Side-chain changes in a minibinder against a Sel1 repeat protein

The surface that the binder covered on this Sel1 repeat protein from Pseudomonadota was mostly helical. It comprised a stretch of aliphatic and aromatic side chains with charged residues, many of them acidic, around it. The binder was a helical protein of 88 residues.

Target sequence, possibly one domain of a larger protein: MEAGRFEEAMEVFRPLARSGNADAEELIGVLYALGLGVERDPERAFDWYLRSSMKGHPGAQSGLGWYYETGLGLPAPDPVRAYLWYALSAIGGDEDALDSLEHITPRLSAEERARAEVLVDDYRVWMYPFR

Starting binder sequence: PSEEVKQAVLKIFEDVRADGPDPANFDAFVARSFARLFLGFAIPMGSGITREELADEVVDLLRGIFEELDVPEDDQRRHVAAVRREFR

A model of the two together, with the target as the first chain:
């Protein structure tokens, strides 16, 4: 398979991402996360997930949460930010993010949980105004 | 899906597993990522495949992968359900 088809996929996604398409940005993140058609690169995958996540893409938000949970592409894990992005993903309609949210919740202290909930409230107001 | 495709996808699961800590849903993350990628790519390529037919093919591929990785049957069912939800 597959390198030629994934290189073709990148060529489809790149101009869409350049125009701000959040679906394409998430899929470029997937290509880097998995090393499909490009060399595997967790730091670039994180950056693409972040761009898409800021636009309210629930799939990208789950991916970003996973990167914060694991610390891949980052100096260290950040469970507060993992909680934030999993929660936003669930609010945006990704029901599978609820499992991820339940998994990360015990890893937060009460203070961290309170901080994470403030962040969720701040982000959801502008990211999901009708939710 | 050919044996070549299966082996290529299996390698990707193995590479991702090797880099990360062992969080819950690690295999689910990779599986859902493949589902989203195939939706974003395969249907626009004009193959005539329906979303349901594509989901069946992706699930068949992933079940073969999970078997090779010795993923517990309960986890396999959970991952397959999550993947199918991507195609809704």

All structures and all effects on binding described here came from prediction, and none was measured. Each trial altered the best design up to that point, called the template, and was compared with it. Changes were always made in the binder.

Trial 1 combined V5F in helix 1 with N25R in helix 2. V5 had only grazed the target's E2, and N25 its D99 and S100. The modelled interface improved greatly, and the variant became the template. F5 lay against target E2 and F6, while R25 rested on target W66 and H103 and formed a salt bridge with E69. The binder's F29 and R36 also picked up contacts. Both larger side chains probably reached surface that the old ones had left uncovered, although this trial could not divide the credit.

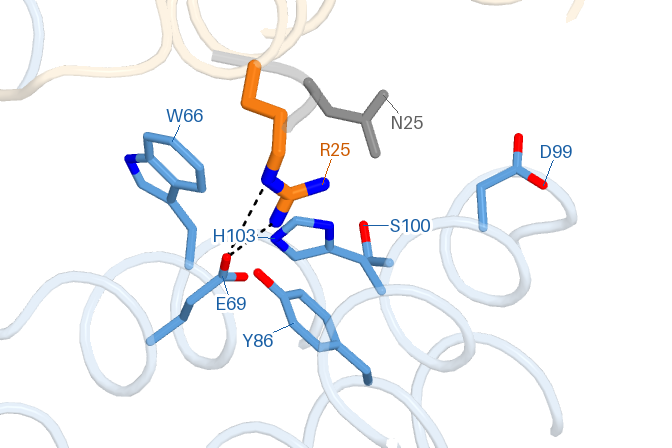
N25R near target W66, E69 and H103, with the old side chain in gray, the new one in orange and the target's residues in blue. Each close-up shows one of several predicted models, with close polar atoms joined by dashes; the text counts only contacts that most of the models share.

Trial 2 made the change F41M in helix 2, where the phenylalanine had touched target A9 and F13. It was predicted to be harmless but no help, and the template stayed as it was. M41 kept target A9 and met R5 and F6, which suggested that a flexible nonpolar chain could cover this patch about as well as a ring.

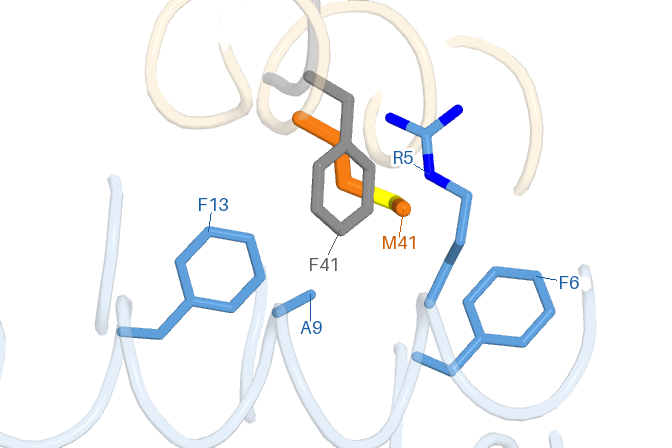
F41M beside target R5, F6, A9 and F13.

In trial 3, R25P replaced the arginine that lay on target W66 and H103 and paired with E69. The calculation disfavored it, and R25 was retained. Proline made only a glancing contact with W66. It has neither the reach nor the charge of arginine, and the lost contacts were a likely cause.

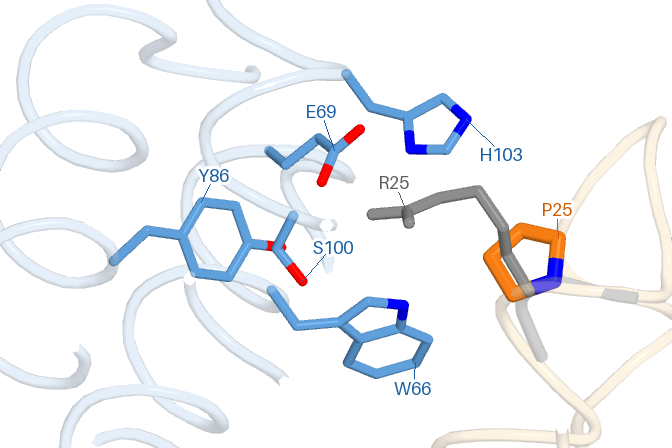
R25P with target W66, E69 and H103.

Trial 4 paired P1N, at the binder's amino terminus, with V16W in helix 1. P1 had had no lasting contact, and V16 had only brushed target A33, L34 and R40. The predicted effect was strongly negative, and neither change was kept. N1 scarcely reached target E2, whereas W16 hydrogen-bonded to the backbone of target A33 and pressed against A33, L34, W66, Y67 and L72. The binder's F29 lost its contact with A33. The bulky indole may have crowded a site that helix 2 already occupied, though its effect was not separated from that of P1N.

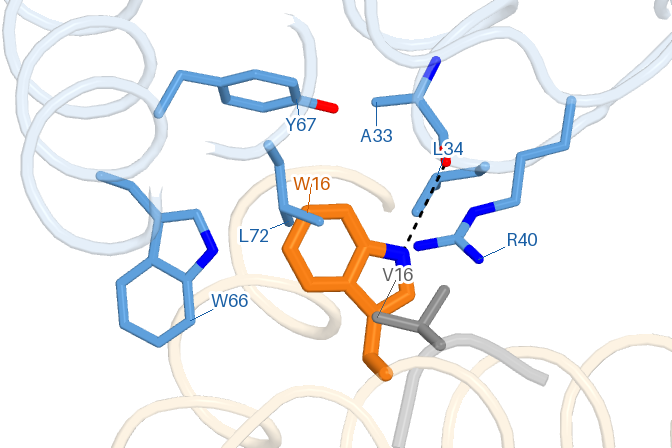
V16W among target A33, L34, W66, Y67 and L72.

Trial 5 tested R25K, again at the arginine that met target W66, E69 and H103. The modelled interface deteriorated sharply, so the template kept R25. The variant could not be placed on the target with confidence, leaving no contacts to interpret. Positive charge alone was apparently insufficient, perhaps because arginine's flat guanidinium group can lie on a ring while pairing with a carboxylate. Why lysine fared worse than proline remained unexplained.

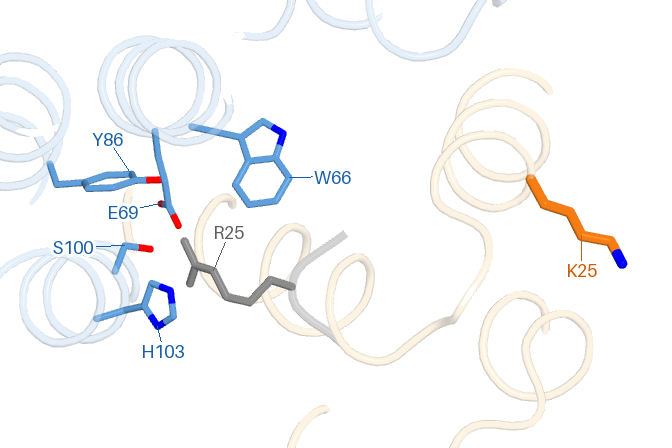
R25K, laid onto the template's pose, near target W66, E69 and H103.

Trial 6 introduced F38M in helix 2, at a phenylalanine that had no consistent target contact in the template. The change was predicted to be helpful and was carried forward. M38 touched target M1 and F6, while the binder's F34 lost its contacts with target L34 and L36. An unbranched, flexible side chain plausibly fitted against the start of the target chain more easily than a rigid ring.

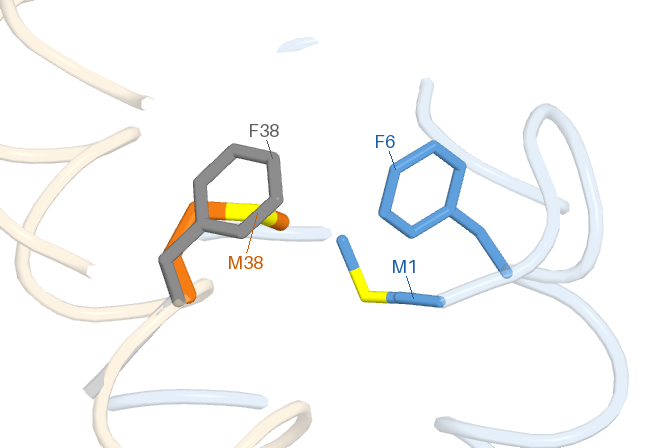
F38M next to target M1 and F6.

Trial 7 joined F29N in helix 2 to R85M in helix 4. F29 had sat against target A33, Y49 and W66, and R85 had formed a salt bridge with target D96. The pair was strongly disfavored by the calculation and was dropped. N29 kept only W66, and M85 just skimmed target E95. The binder's V30 and R36 lost contacts as well. Removing a ring from an aromatic patch and a positive charge from an acidic one could each have been costly, but their shares were unknown.

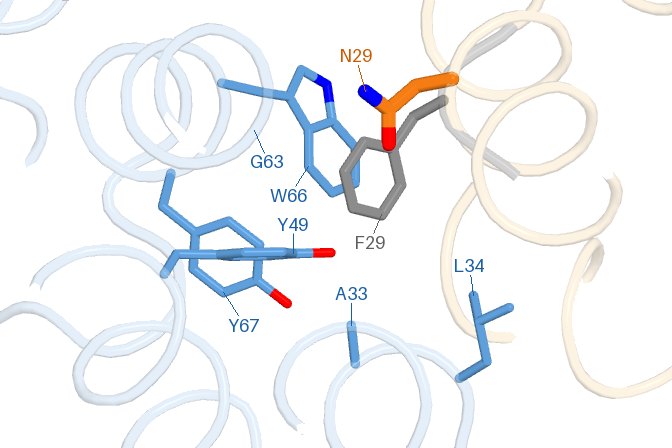
F29N facing target A33, Y49 and W66.

Trial 8 made I12K in helix 1 and L37E in helix 2. I12 had touched target L34 and L36, and L37 had nestled among target F6, F13, V30 and L31. Together the changes were predicted to be very harmful, and the template stood. No reliable arrangement of the complex emerged. Both put a charge against nonpolar surface, where shedding water is expensive, and either or both could have been responsible.

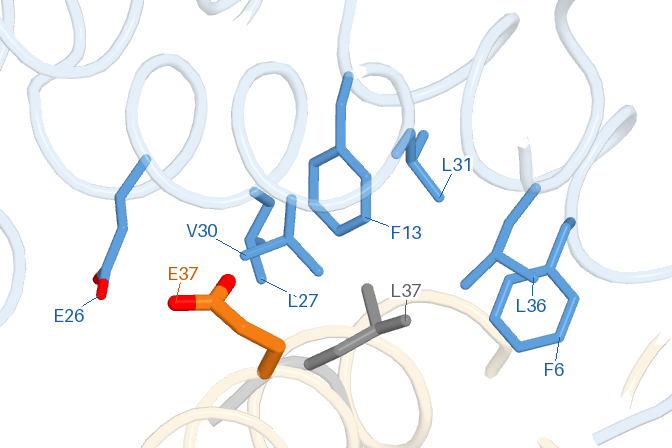
L37E with target F6, F13, E26, V30 and L31.

In trial 9, D19F in helix 1 accompanied R88D at the binder's carboxyl terminus. D19 had paired with target R40 and touched L72, and R88 had paired with target E95. The modelled interface deteriorated, and both changes were set aside. F19 still met L72, but D88 had no stable partner, and some packing by the binder's R25, F29 and R36 was lost or rearranged. The loss of the salt bridges was the simplest explanation.

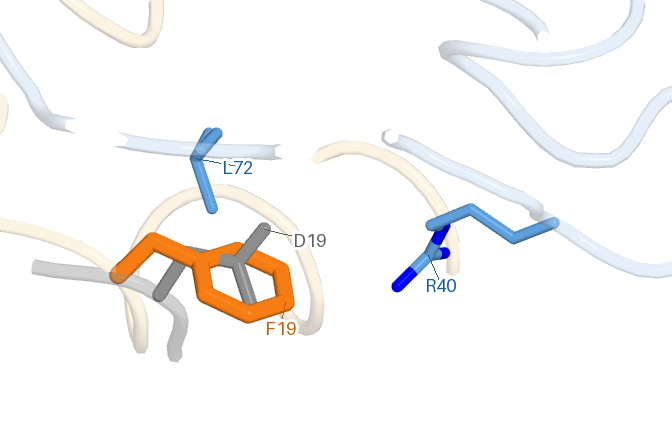
D19F beside target R40 and L72.

Trial 10 made the single change D19N, at the same aspartate next to target R40 and L72. Its predicted effect was negative, and D19 remained. Asparagine preserved the contact with L72 but lost the salt bridge. Because the two side chains are almost the same size, this pointed to the negative charge as the useful feature.

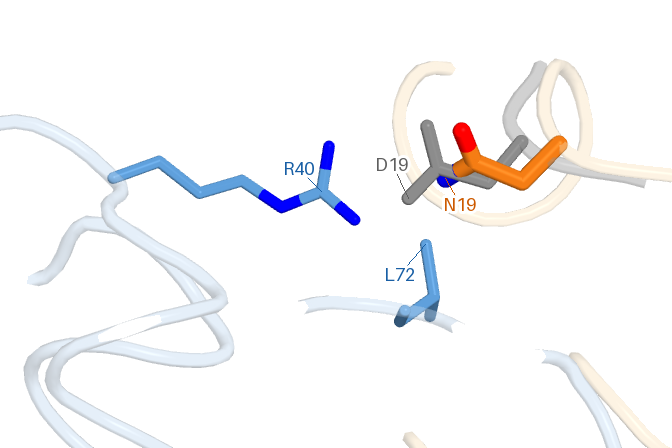
D19N beside target R40 and L72.

Trial 11 applied I12A to the helix 1 isoleucine that lay against target L34 and L36. The calculation favored it, and the variant became the template. A12 touched only L34, so the contacts did not explain the gain. Alanine's preference for helices, or relief of crowding, might have contributed.

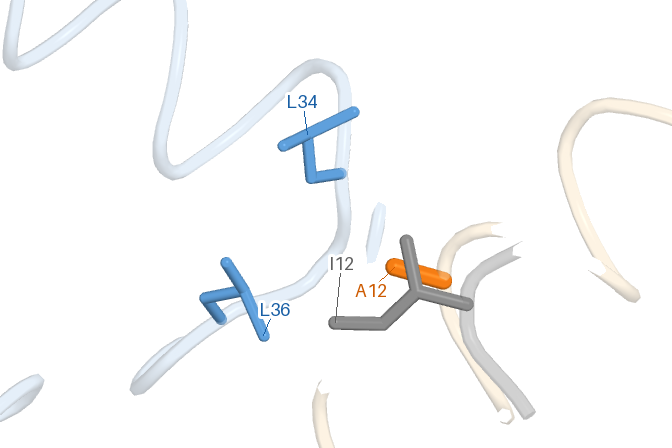
I12A opposite target L34 and L36.

Trial 12 tested R32W in helix 2, where the arginine had made salt bridges with target D94 and D96. The predicted effect was neutral, and the change was not adopted. W32 settled against target G59 and S62, and the binder's R25 gained a hydrogen bond to target S100. The new contacts may have roughly repaid the lost charge pairs.

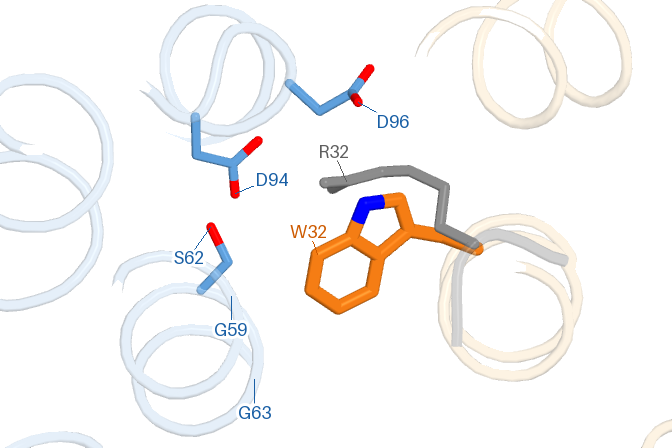
R32W near target G59, S62, D94 and D96.

In trial 13, L37D replaced the leucine surrounded by target F6, F13, V30 and L31. It was predicted to be harmful, and L37 stayed. D37 touched target L27 and V30, no longer reached the two rings, and sat close to the like charge of target E26. Lost nonpolar packing and repulsion probably both mattered. This agreed with trial 8, although the larger decline there also involved I12K.

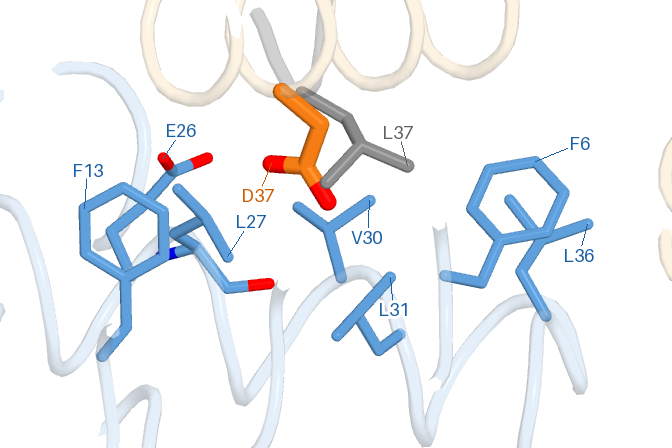
L37D among target F6, F13, E26, L27, V30 and L31.

Trial 14 made F41W, at a phenylalanine that in this template contacted target R5, F6, A9 and F13. The modelled interface neither improved nor deteriorated, and F41 was retained. Tryptophan touched the same residues. Taken with F41M, this suggested a tolerant patch that accepted several large nonpolar side chains without rewarding extra bulk.

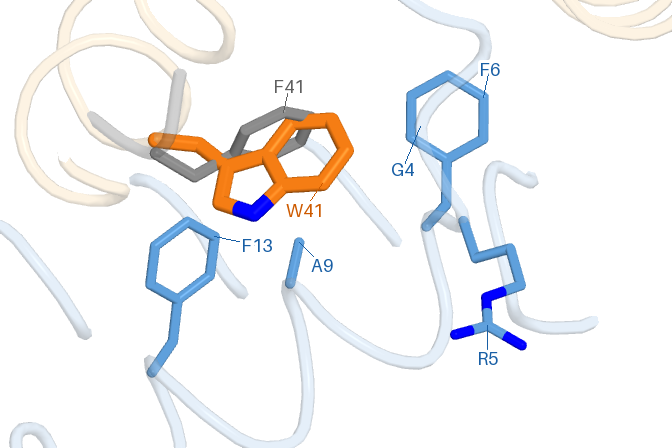
F41W against target R5, F6, A9 and F13.

Trial 15 introduced R36P in helix 2, where the arginine had paired with target E26 and touched G59. The calculation strongly disfavored it, and the template was unchanged. The binder's position on the target became uncertain. Proline removed the charge and, lacking a backbone amide hydrogen, probably disturbed the helix that supplied most of the interface. The trial could not distinguish these effects.

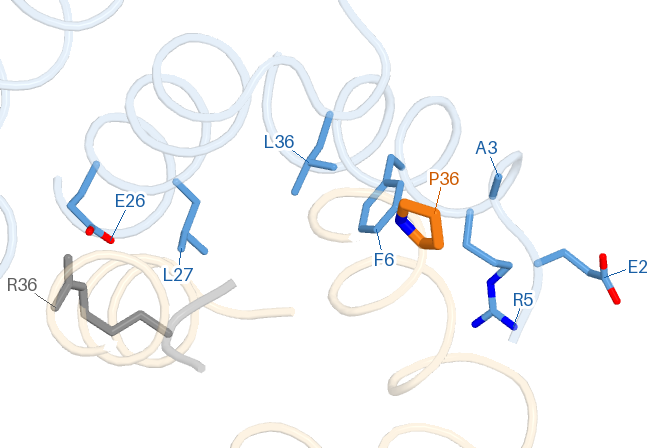
R36P, laid onto the template's pose, with target F6, E26 and L27.

Trial 16 placed M45K farther along helix 2, at a methionine that had rested on target V12. It was predicted to be harmless, without a gain, and was not carried forward. K45 lay near the like charge of target R5. A position at the rim, where water can screen charges, would account for this tolerance.

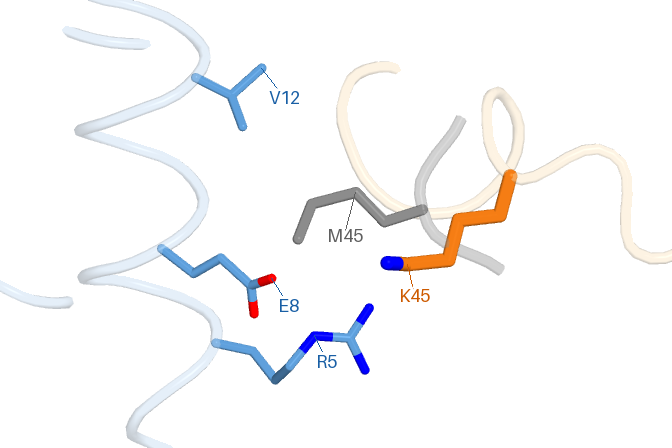
M45K near target R5, E8 and V12.

Trial 17 combined F5V, a return to the starting residue, with P44A in helix 2. F5 had touched target M1, E2 and F6, and P44 had had no regular partner. The predicted effect was about nil, so the template stood. V5 met target M1, E2 and A3, A44 lightly brushed target V12 and F13, and the binder's F41 gained contacts. This hinted that N25R had supplied much of the gain in trial 1, although P44A or the intervening changes could have masked a contribution from F5.

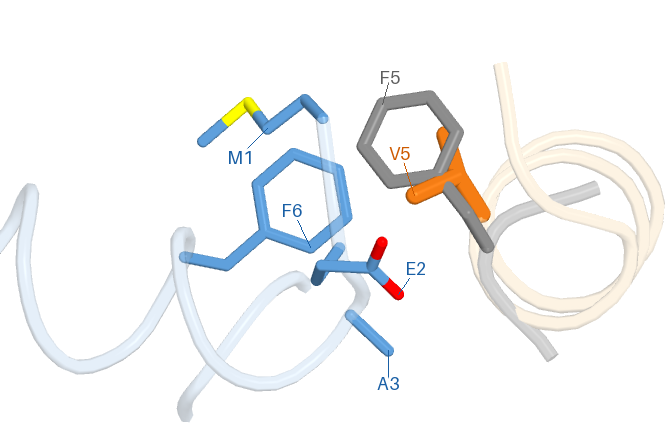
F5V beside target M1, E2, A3 and F6.

Trial 18 tested V16E, at the helix 1 valine that only just reached target A33, L34 and R40. The calculation neither favored nor disfavored it, and V16 remained. E16 formed a salt bridge with R40. That arginine already had a partner in the binder's D19, which may be why another acid added little.

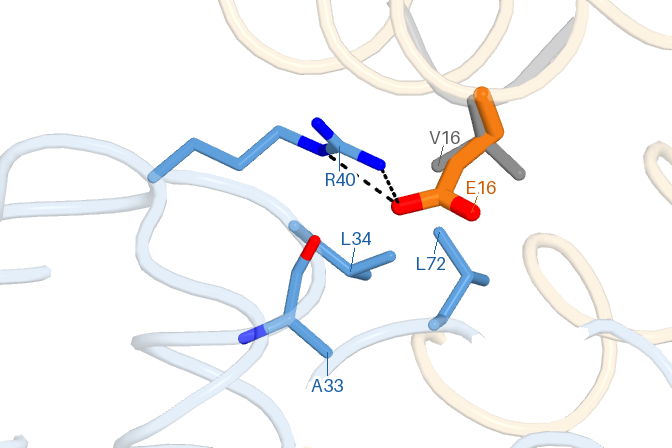
V16E with target A33, L34, R40 and L72.

Trial 19 made R85K in helix 4, where the arginine had paired with target D96. The modelled interface was about as good as before, and the change was not taken up. K85 kept the salt bridge, although the binder's R88 lost its own with target E95. Here, unlike at position 25, either positive side chain seemed adequate.

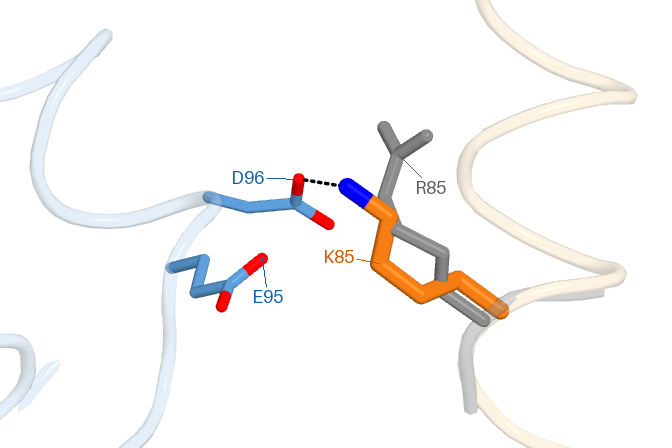
R85K next to target E95 and D96.

The best design overall was the template from trial 11, which carried V5F, I12A, N25R and F38M. The calculation favored it over the start by a large margin, and its interface was predicted with confidence.

Final binder sequence: PSEEFKQAVLKAFEDVRADGPDPARFDAFVARSFARLMLGFAIPMGSGITREELADEVVDLLRGIFEELDVPEDDQRRHVAAVRREFR

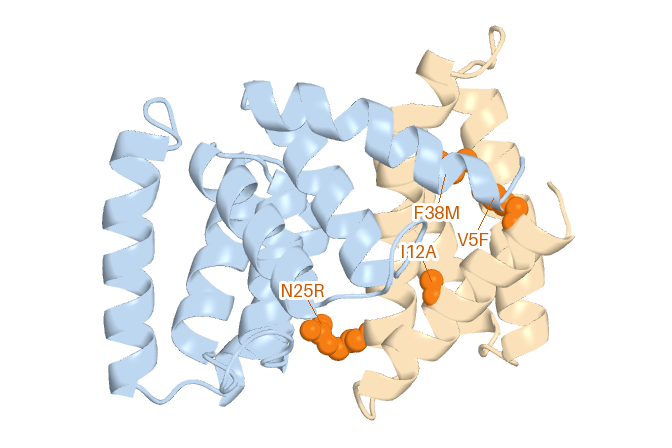
The whole final complex, with the target in pale blue, the binder in pale orange and the side chains that differ from the start as orange spheres.

The predictions favored a binder whose helix 2 carried the interface with a nonpolar center and charged flanks. The clearest preferences were for leucine over an acid at position 37, against target F6, F13, V30 and L31, and for arginine at position 25, against target W66, E69 and H103. Methionine was preferred to phenylalanine at position 38. The binder's F29 on target W66 and its R36 beside target E26 also appeared worth keeping, although the first was changed only in a pair and the second only to proline. On helix 1, the calculation favored a small alanine at position 12, facing target L34, and a negative charge at position 19, facing target R40.

There was more freedom elsewhere in the binder. Position 41 accepted each large nonpolar residue tried, position 85 took either arginine or lysine, and positions 32 and 45 each tolerated a quite different side chain. The predictions argued against charge in the nonpolar center, proline at positions 25 and 36, lysine as a substitute for R25 and, less certainly, a bulky ring at position 16. Additional contacts alone were a poor guide to better predicted binding.